Q: The target is a putative cystathionine beta-synthase from Actinomycetes.

Target sequence: MRKYGFLGGGEQETVGRVLEQKSGSMPSFVHVHPNETIREAIDILREFDVSQIPVVKAEPPVMIGEIVGAVEESALLDAVFTGKASLSDPVSKHMGAALPMIGSKEPVSAAVSAFESASALTVVDNGKPIGVITRQDLLGYVVS

Starting minibinder: RRPTEYERRVNFFRGEMQRAEALARRGDPEAQAYARRRFRYLAKRYPRYMAELDPKYVAEFLQ

Structure prediction before any mutation:
């Protein structure tokens, strides 16, 4: 298997493989619910060392139609620091739009294109979200 | 026989716990820390399903 799948011609690595290497072969889909608090969302973001997480309305296994939004750590912290949000506020009051989706079998080049207008993507496999990737995840993959 | 929706959800959590336990057995600190974070995350959010698998899963995360 080639380590630098999208630098040459021919075969490309898939988005699913990038996610797999990021998560050490055990990718997980962390999320929050709309009625959970900003405090809880920030705790999860920090605990799992991610900058954004989806907001979902259902119990696992989650289907893509059950994703209702997303939260970003920097935006939540900014809202709290400027007094626009309380740590006890529900996520639904401060969440943004759901992250754009990308299929796990799509080539990394498709993710590069999507990152022109998005900062993070929800990776989807067989109708289910399986994780989130960022531009930084692609840089770590390419550099290593 | 096709599993019910409830059975599919319980089986999801059973699979997640089996994977977390396997990860914890690898012996490297990063894998063990991730397994603990995952376990805590599931037990806090889905205590009914986790207790269905084993009541100790929920009890381990209570203070």

A: Every structure and binding outcome here is computed rather than measured.

Q: The binder's Arg45 forms a salt bridge with target Glu36 and rests against Ile44. How would R45K change engagement?

A: Predicted engagement weakens sharply, and no reliable pose emerges. Lysine keeps the charge, so arginine's reach or shape may matter in this setting.

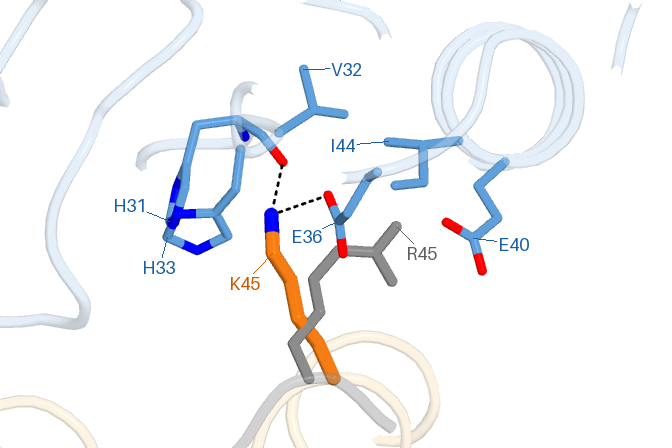
R45K near target Glu36 and Ile44, with the old side chain gray, the new one orange and target residues blue. Here and below, any dashes link polar atoms that lie close in one sampled model; the text counts only contacts that most of the models share.

Q: Binder Arg40 grazes target Glu47, while Tyr41 lies against target Val30, Ile44 and Phe48 and hydrogen-bonds to His31. What would you anticipate from R40K+Y41F+R45V?

A: A steep predicted decline, with no dependable pose. Valine cannot keep Arg45's salt bridge, though the changes aren't tested separately here.

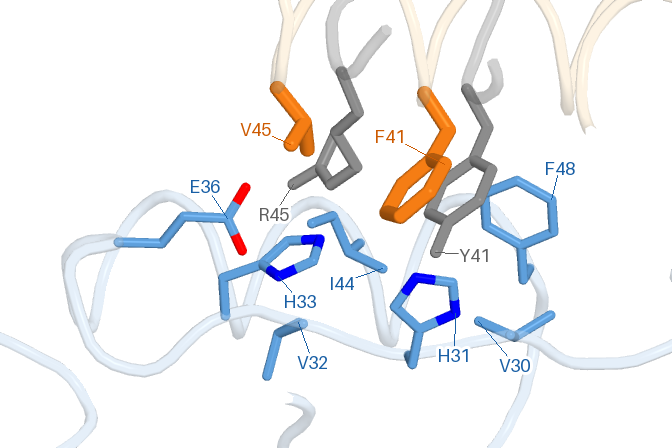
Y41F and R45V near target His31, Glu36 and Phe48.

Q: Binder Arg9 hydrogen-bonds to the target backbone at Glu59 and Pro60, Phe13 touches that proline, and Tyr34 meets target Ser28 and Phe48. Is R9V+F13L+Y34A likely to gain or lose affinity?

A: It is predicted to lose affinity, and its placement is uncertain. Shrinking several contact residues together may remove too much.

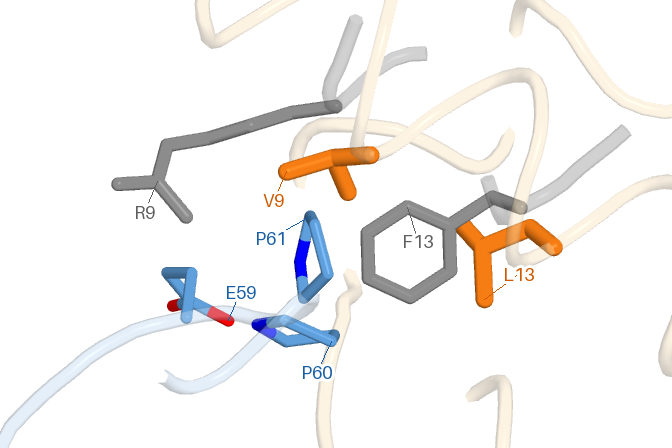
R9V and F13L beside target Glu59, Pro60 and Pro61.

Q: Binder Leu42 has no steady target contact, unlike Tyr34 and Arg45 on the same helix. Does Y34A+L42Y+R45K strengthen the hold?

A: Yes, predicted binding strengthens greatly, making this the current lead. Tyr42 meets target Pro27, Lys45 engages target His31 and Glu36, and Ala34 skims target Ser25. Binder Glu16 also gains hydrogen bonds to target Ser28. Aromatic rings suit proline, which may help explain why the combination succeeds where R45K alone fails.

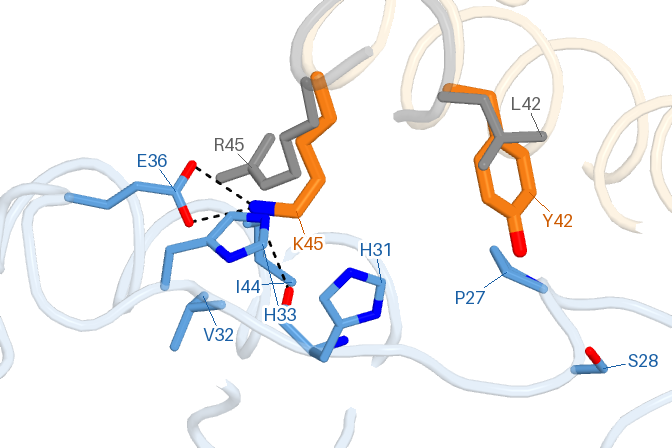
R45K and L42Y with target Pro27, His31 and Glu36.

Q: Tyr46, in a binder loop, hydrogen-bonds to target His31 and His33 and lies against them, Glu59 and Pro60. How would Y46K affect engagement?

A: Modelled engagement is much weaker. Lysine still bonds to both histidines and adds a salt bridge to Glu59, but loses the packing against the histidines and Pro60. The ring's broad surface seems to matter.

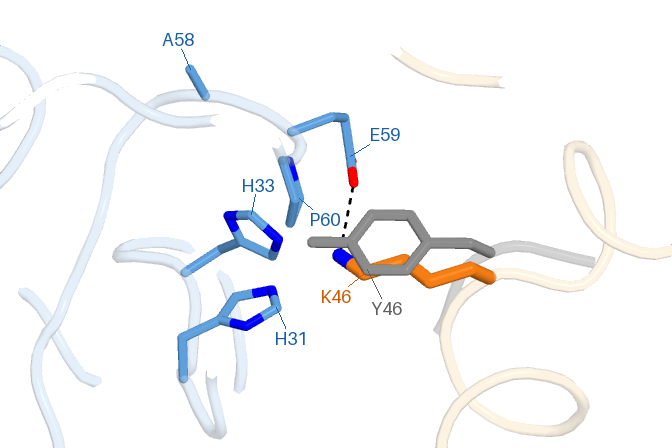
Y46K among target His31, His33, Glu59 and Pro60.

Q: What would you expect from F13M, where the binder's ring touches target Pro60?

A: Essentially no predicted change, so the current lead keeps Phe13. Methionine covers the same proline, suggesting that this contact needs no ring.

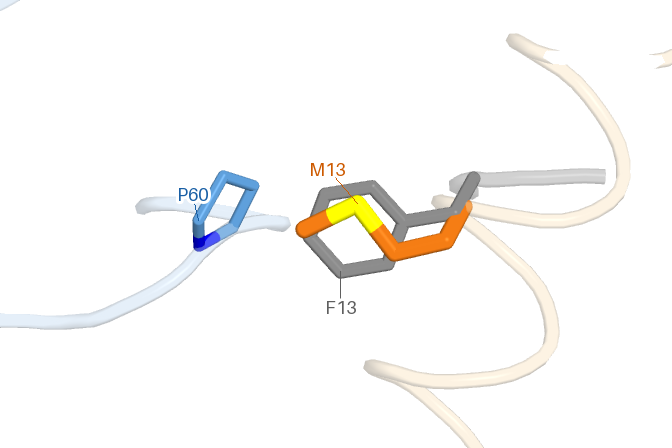
F13M beside target Pro60.

Q: Binder Glu16 hydrogen-bonds to the side chain and backbone of target Ser28. Would E16Y gain or lose affinity?

A: It is predicted to lose a great deal. Tyrosine leans on target Met26 and Ser28 without those bonds, and binder Tyr42 loses target Pro27. The added packing apparently cannot compensate.

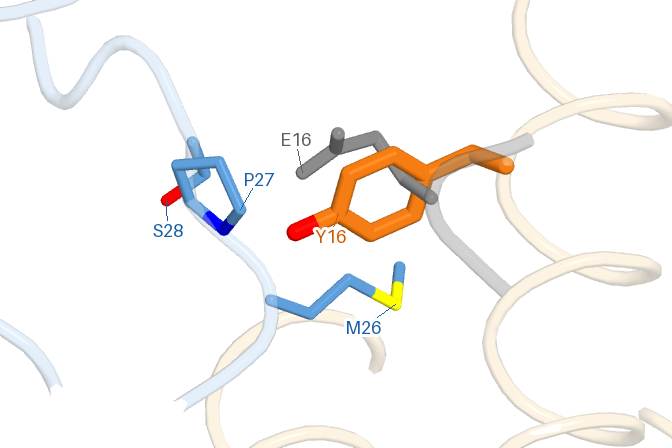
E16Y near target Met26, Pro27 and Ser28.

Q: Binder Phe12 covers target Pro60 and Pro61, Tyr41 covers the hydrophobic patch around target Val30, and Lys45 pairs with target Glu36. Does F12W+Y41N+K45W tighten the hold?

A: No, predicted binding is far weaker, without a trustworthy pose. Small, polar asparagine probably suits that patch poorly, though either tryptophan could contribute.

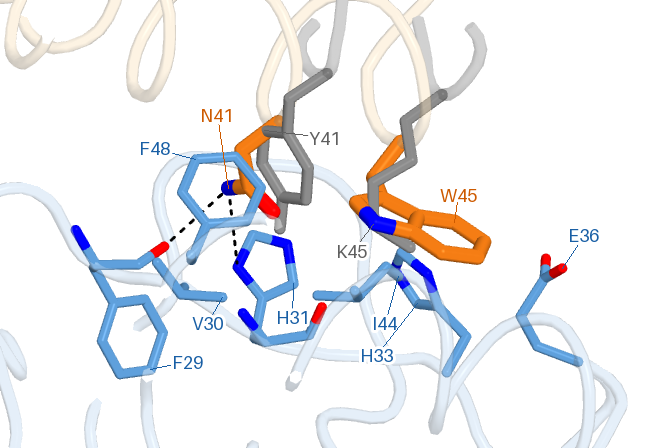
K45W and Y41N near target Val30, Glu36 and Phe48.

Q: Binder Arg9 now forms a salt bridge with target Glu59, Arg19 brushes target Ser28, and Tyr42 sits against target Pro27. How would R9V+R19K+Y42F alter engagement?

A: It weakens in the prediction. Phe42 keeps Pro27 and Lys19 hydrogen-bonds to Ser28, but Val9 hardly reaches the target, making the lost salt bridge a plausible cause.

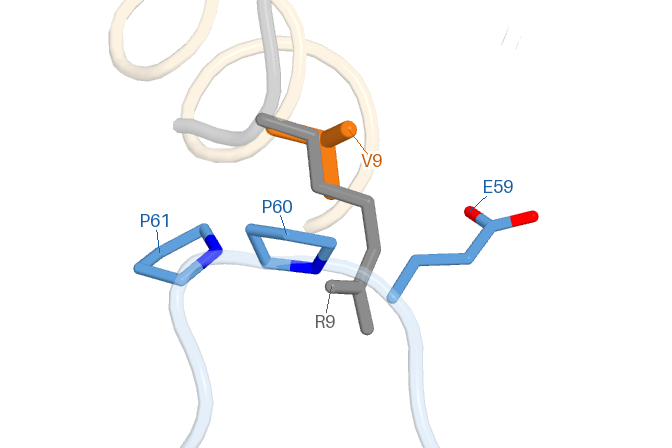
R9V beside target Glu59, Pro60 and Pro61.

Q: Binder Phe61 makes no lasting target contact. What do you anticipate from F61L?

A: Computed binding is about the same, and the change isn't kept. Leucine has no steady contact either, so the position appears peripheral.

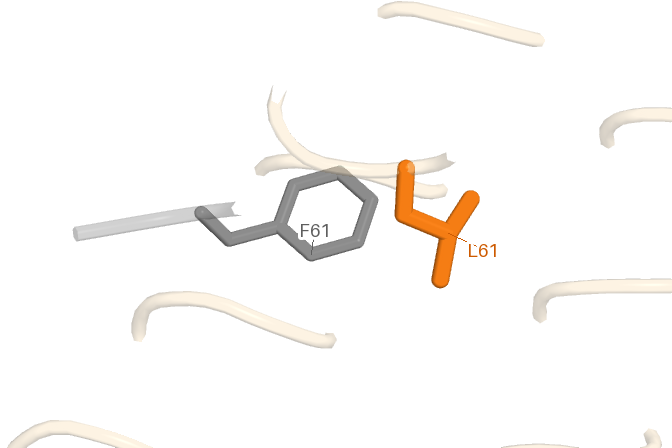
F61L, with the old binder laid onto the new pose and no target residue close enough to draw.

Q: Binder Lys45 bonds to the backbone of target His31 and pairs with Glu36. Is K45M likely to gain or lose affinity?

A: Likely neither: predicted affinity holds, and Lys45 stays. Methionine rests against both residues, so the charge seems dispensable in the current lead.

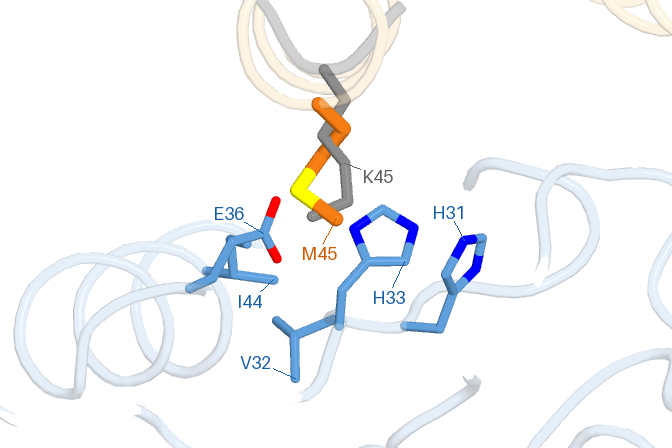
K45M near target His31 and Glu36.

Q: Binder Arg9, Phe13 and Tyr42 touch target Glu59, Pro60 and Pro27, respectively. Does R9K+F13V+Y42Q strengthen binding?

A: No, modelled binding gets much weaker, with no convincing pose. Removing rings from both proline contacts may be responsible, though lysine's part is unresolved.

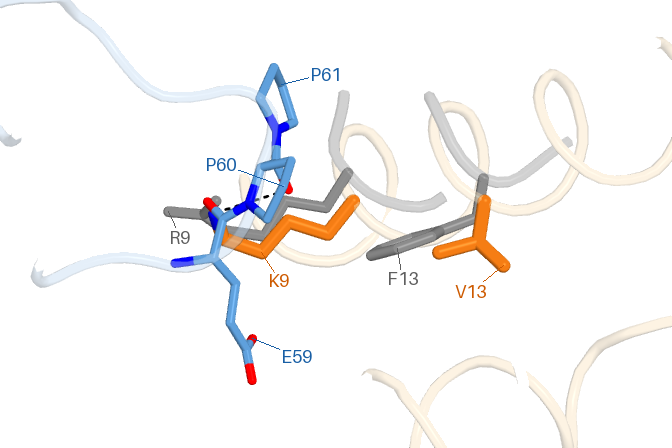
R9K and F13V beside target Glu59, Pro60 and Pro61.

Q: Binder Tyr41 hydrogen-bonds to target His31 and contacts Pro27, Val30, Ile44 and Phe48. How would Y41F alone change engagement?

A: Predicted engagement is roughly unchanged, and Tyr41 remains. Phenylalanine loses the hydrogen bonds but keeps the packing, suggesting that the ring matters more than the hydroxyl.

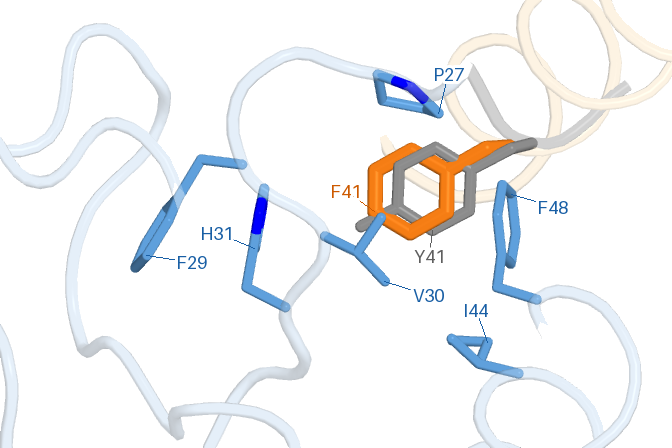
Y41F among target Val30, His31, Ile44 and Phe48.

Q: Binder Leu23 touches target Ser25, and Tyr49 hydrogen-bonds to target Glu59. What would you expect from L23F+Y41V+Y49R, which also replaces that ring?

A: A large predicted decline, with the pose unresolved. Valine may be too short to span Tyr41's patch, but the other changes could share the blame.

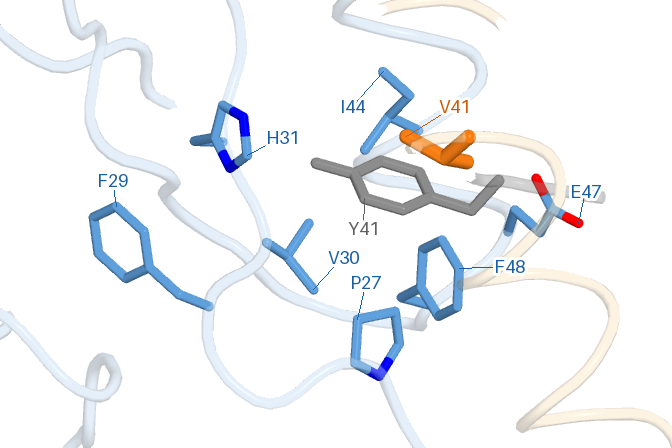
Y41V, laid onto the earlier design's pose, near target Val30, Ile44 and Phe48.

Q: Binder Tyr42 lies against target Pro27. Would Y42L, restoring the starting residue, gain or lose affinity?

A: It is expected to lose affinity. Leucine makes no steady contact, and binder Glu16 and Arg38 lose hydrogen bonds to the target backbone. This supports a contribution from Tyr42 in round four.

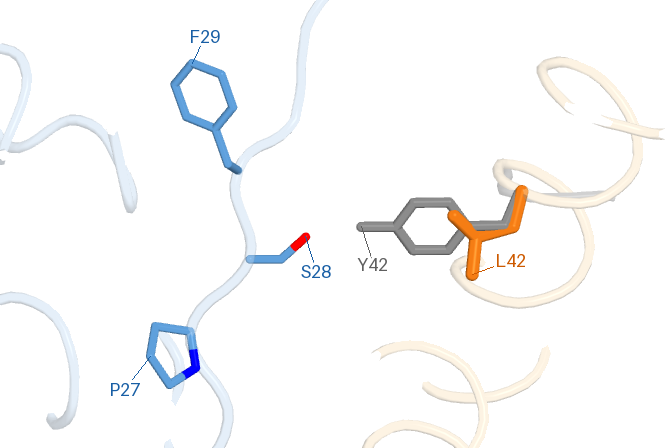
Y42L beside target Pro27, Ser28 and Phe29.

Q: Binder Arg38 hydrogen-bonds to the backbone of target Ser23, Gly24 and Met26, and presses against Met26 and Pro27. Does R38A strengthen the hold?

A: Yes, predicted binding strengthens, and this becomes the current lead. Ala38 touches Met26, which binder Glu16 and Arg19 now contact too. A small side chain may let this target loop settle against the binder.

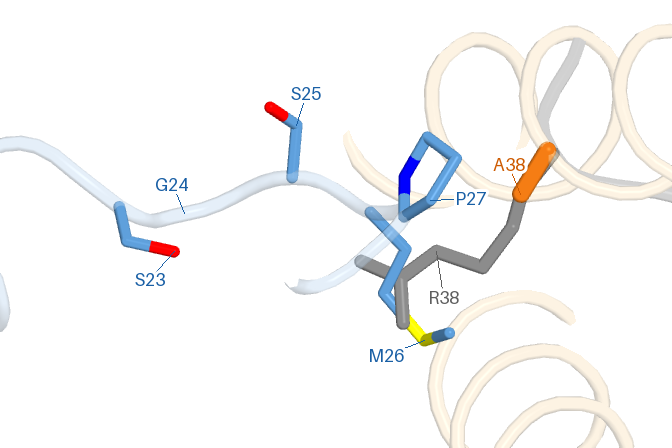
R38A near target Ser23, Gly24, Met26 and Pro27.

Q: Binder Arg8 grazes target Pro61, Tyr42 meets target Pro27, and Tyr46 spans target His31, His33, Glu59 and Pro60. How would R8W+Y42F+Y46N change engagement?

A: Predicted engagement weakens greatly. Trp8 reaches target Lys128 and Phe42 keeps Pro27, but Asn46 only brushes Glu59. Binder Arg9 loses its salt bridge, and Phe13 loses Pro60. As with Y46K, the missing ring is a likely cause, though it isn't isolated here.

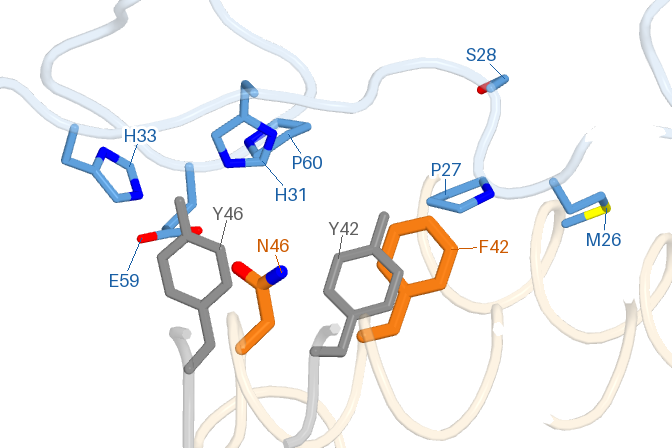
Y46N and Y42F with target Pro27, His31, His33 and Glu59.

Q: Which design ranks best overall?

A: The one carrying Y34A+R38A+L42Y+R45K. It has a confidently modelled interface and is predicted to bind far better than the start.

Final sequence: RRPTEYERRVNFFRGEMQRAEALARRGDPEAQAAARRAFRYYAKKYPRYMAELDPKYVAEFLQ

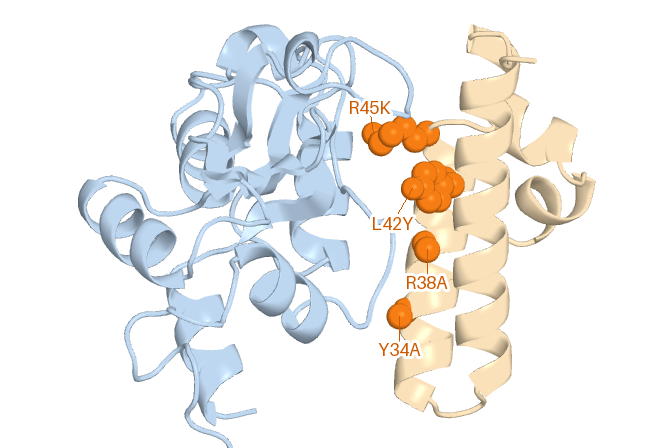
The final complex, with the target pale blue, the binder pale orange and side chains that differ from the start as orange spheres.

Q: What does this target want from a binder?

A: The predictions favor aromatic rings at binder positions 41, 42 and 46. Tyrosine or phenylalanine at 41 covers target Val30, Ile44 and Phe48. Tyr42 meets target Pro27, and Tyr46 spans target His31, His33 and Pro60.

Around these, they favor binder Glu16 bonding to target Ser28, a small residue at 38 beside target Met26, and probably Arg9 facing target Glu59. Binder Phe12 and either phenylalanine or methionine at 13 supply nonpolar surface for target Pro60. Position 45 depends on context: lysine fares badly in the starting design, yet lysine and methionine do similarly alongside Ala34 and Tyr42.

The predictions argue against lysine at 46, tyrosine at 16, leucine at 42 and, on evidence from combined changes only, small residues at 41. They also caution against trading a ring's packing for an extra salt bridge.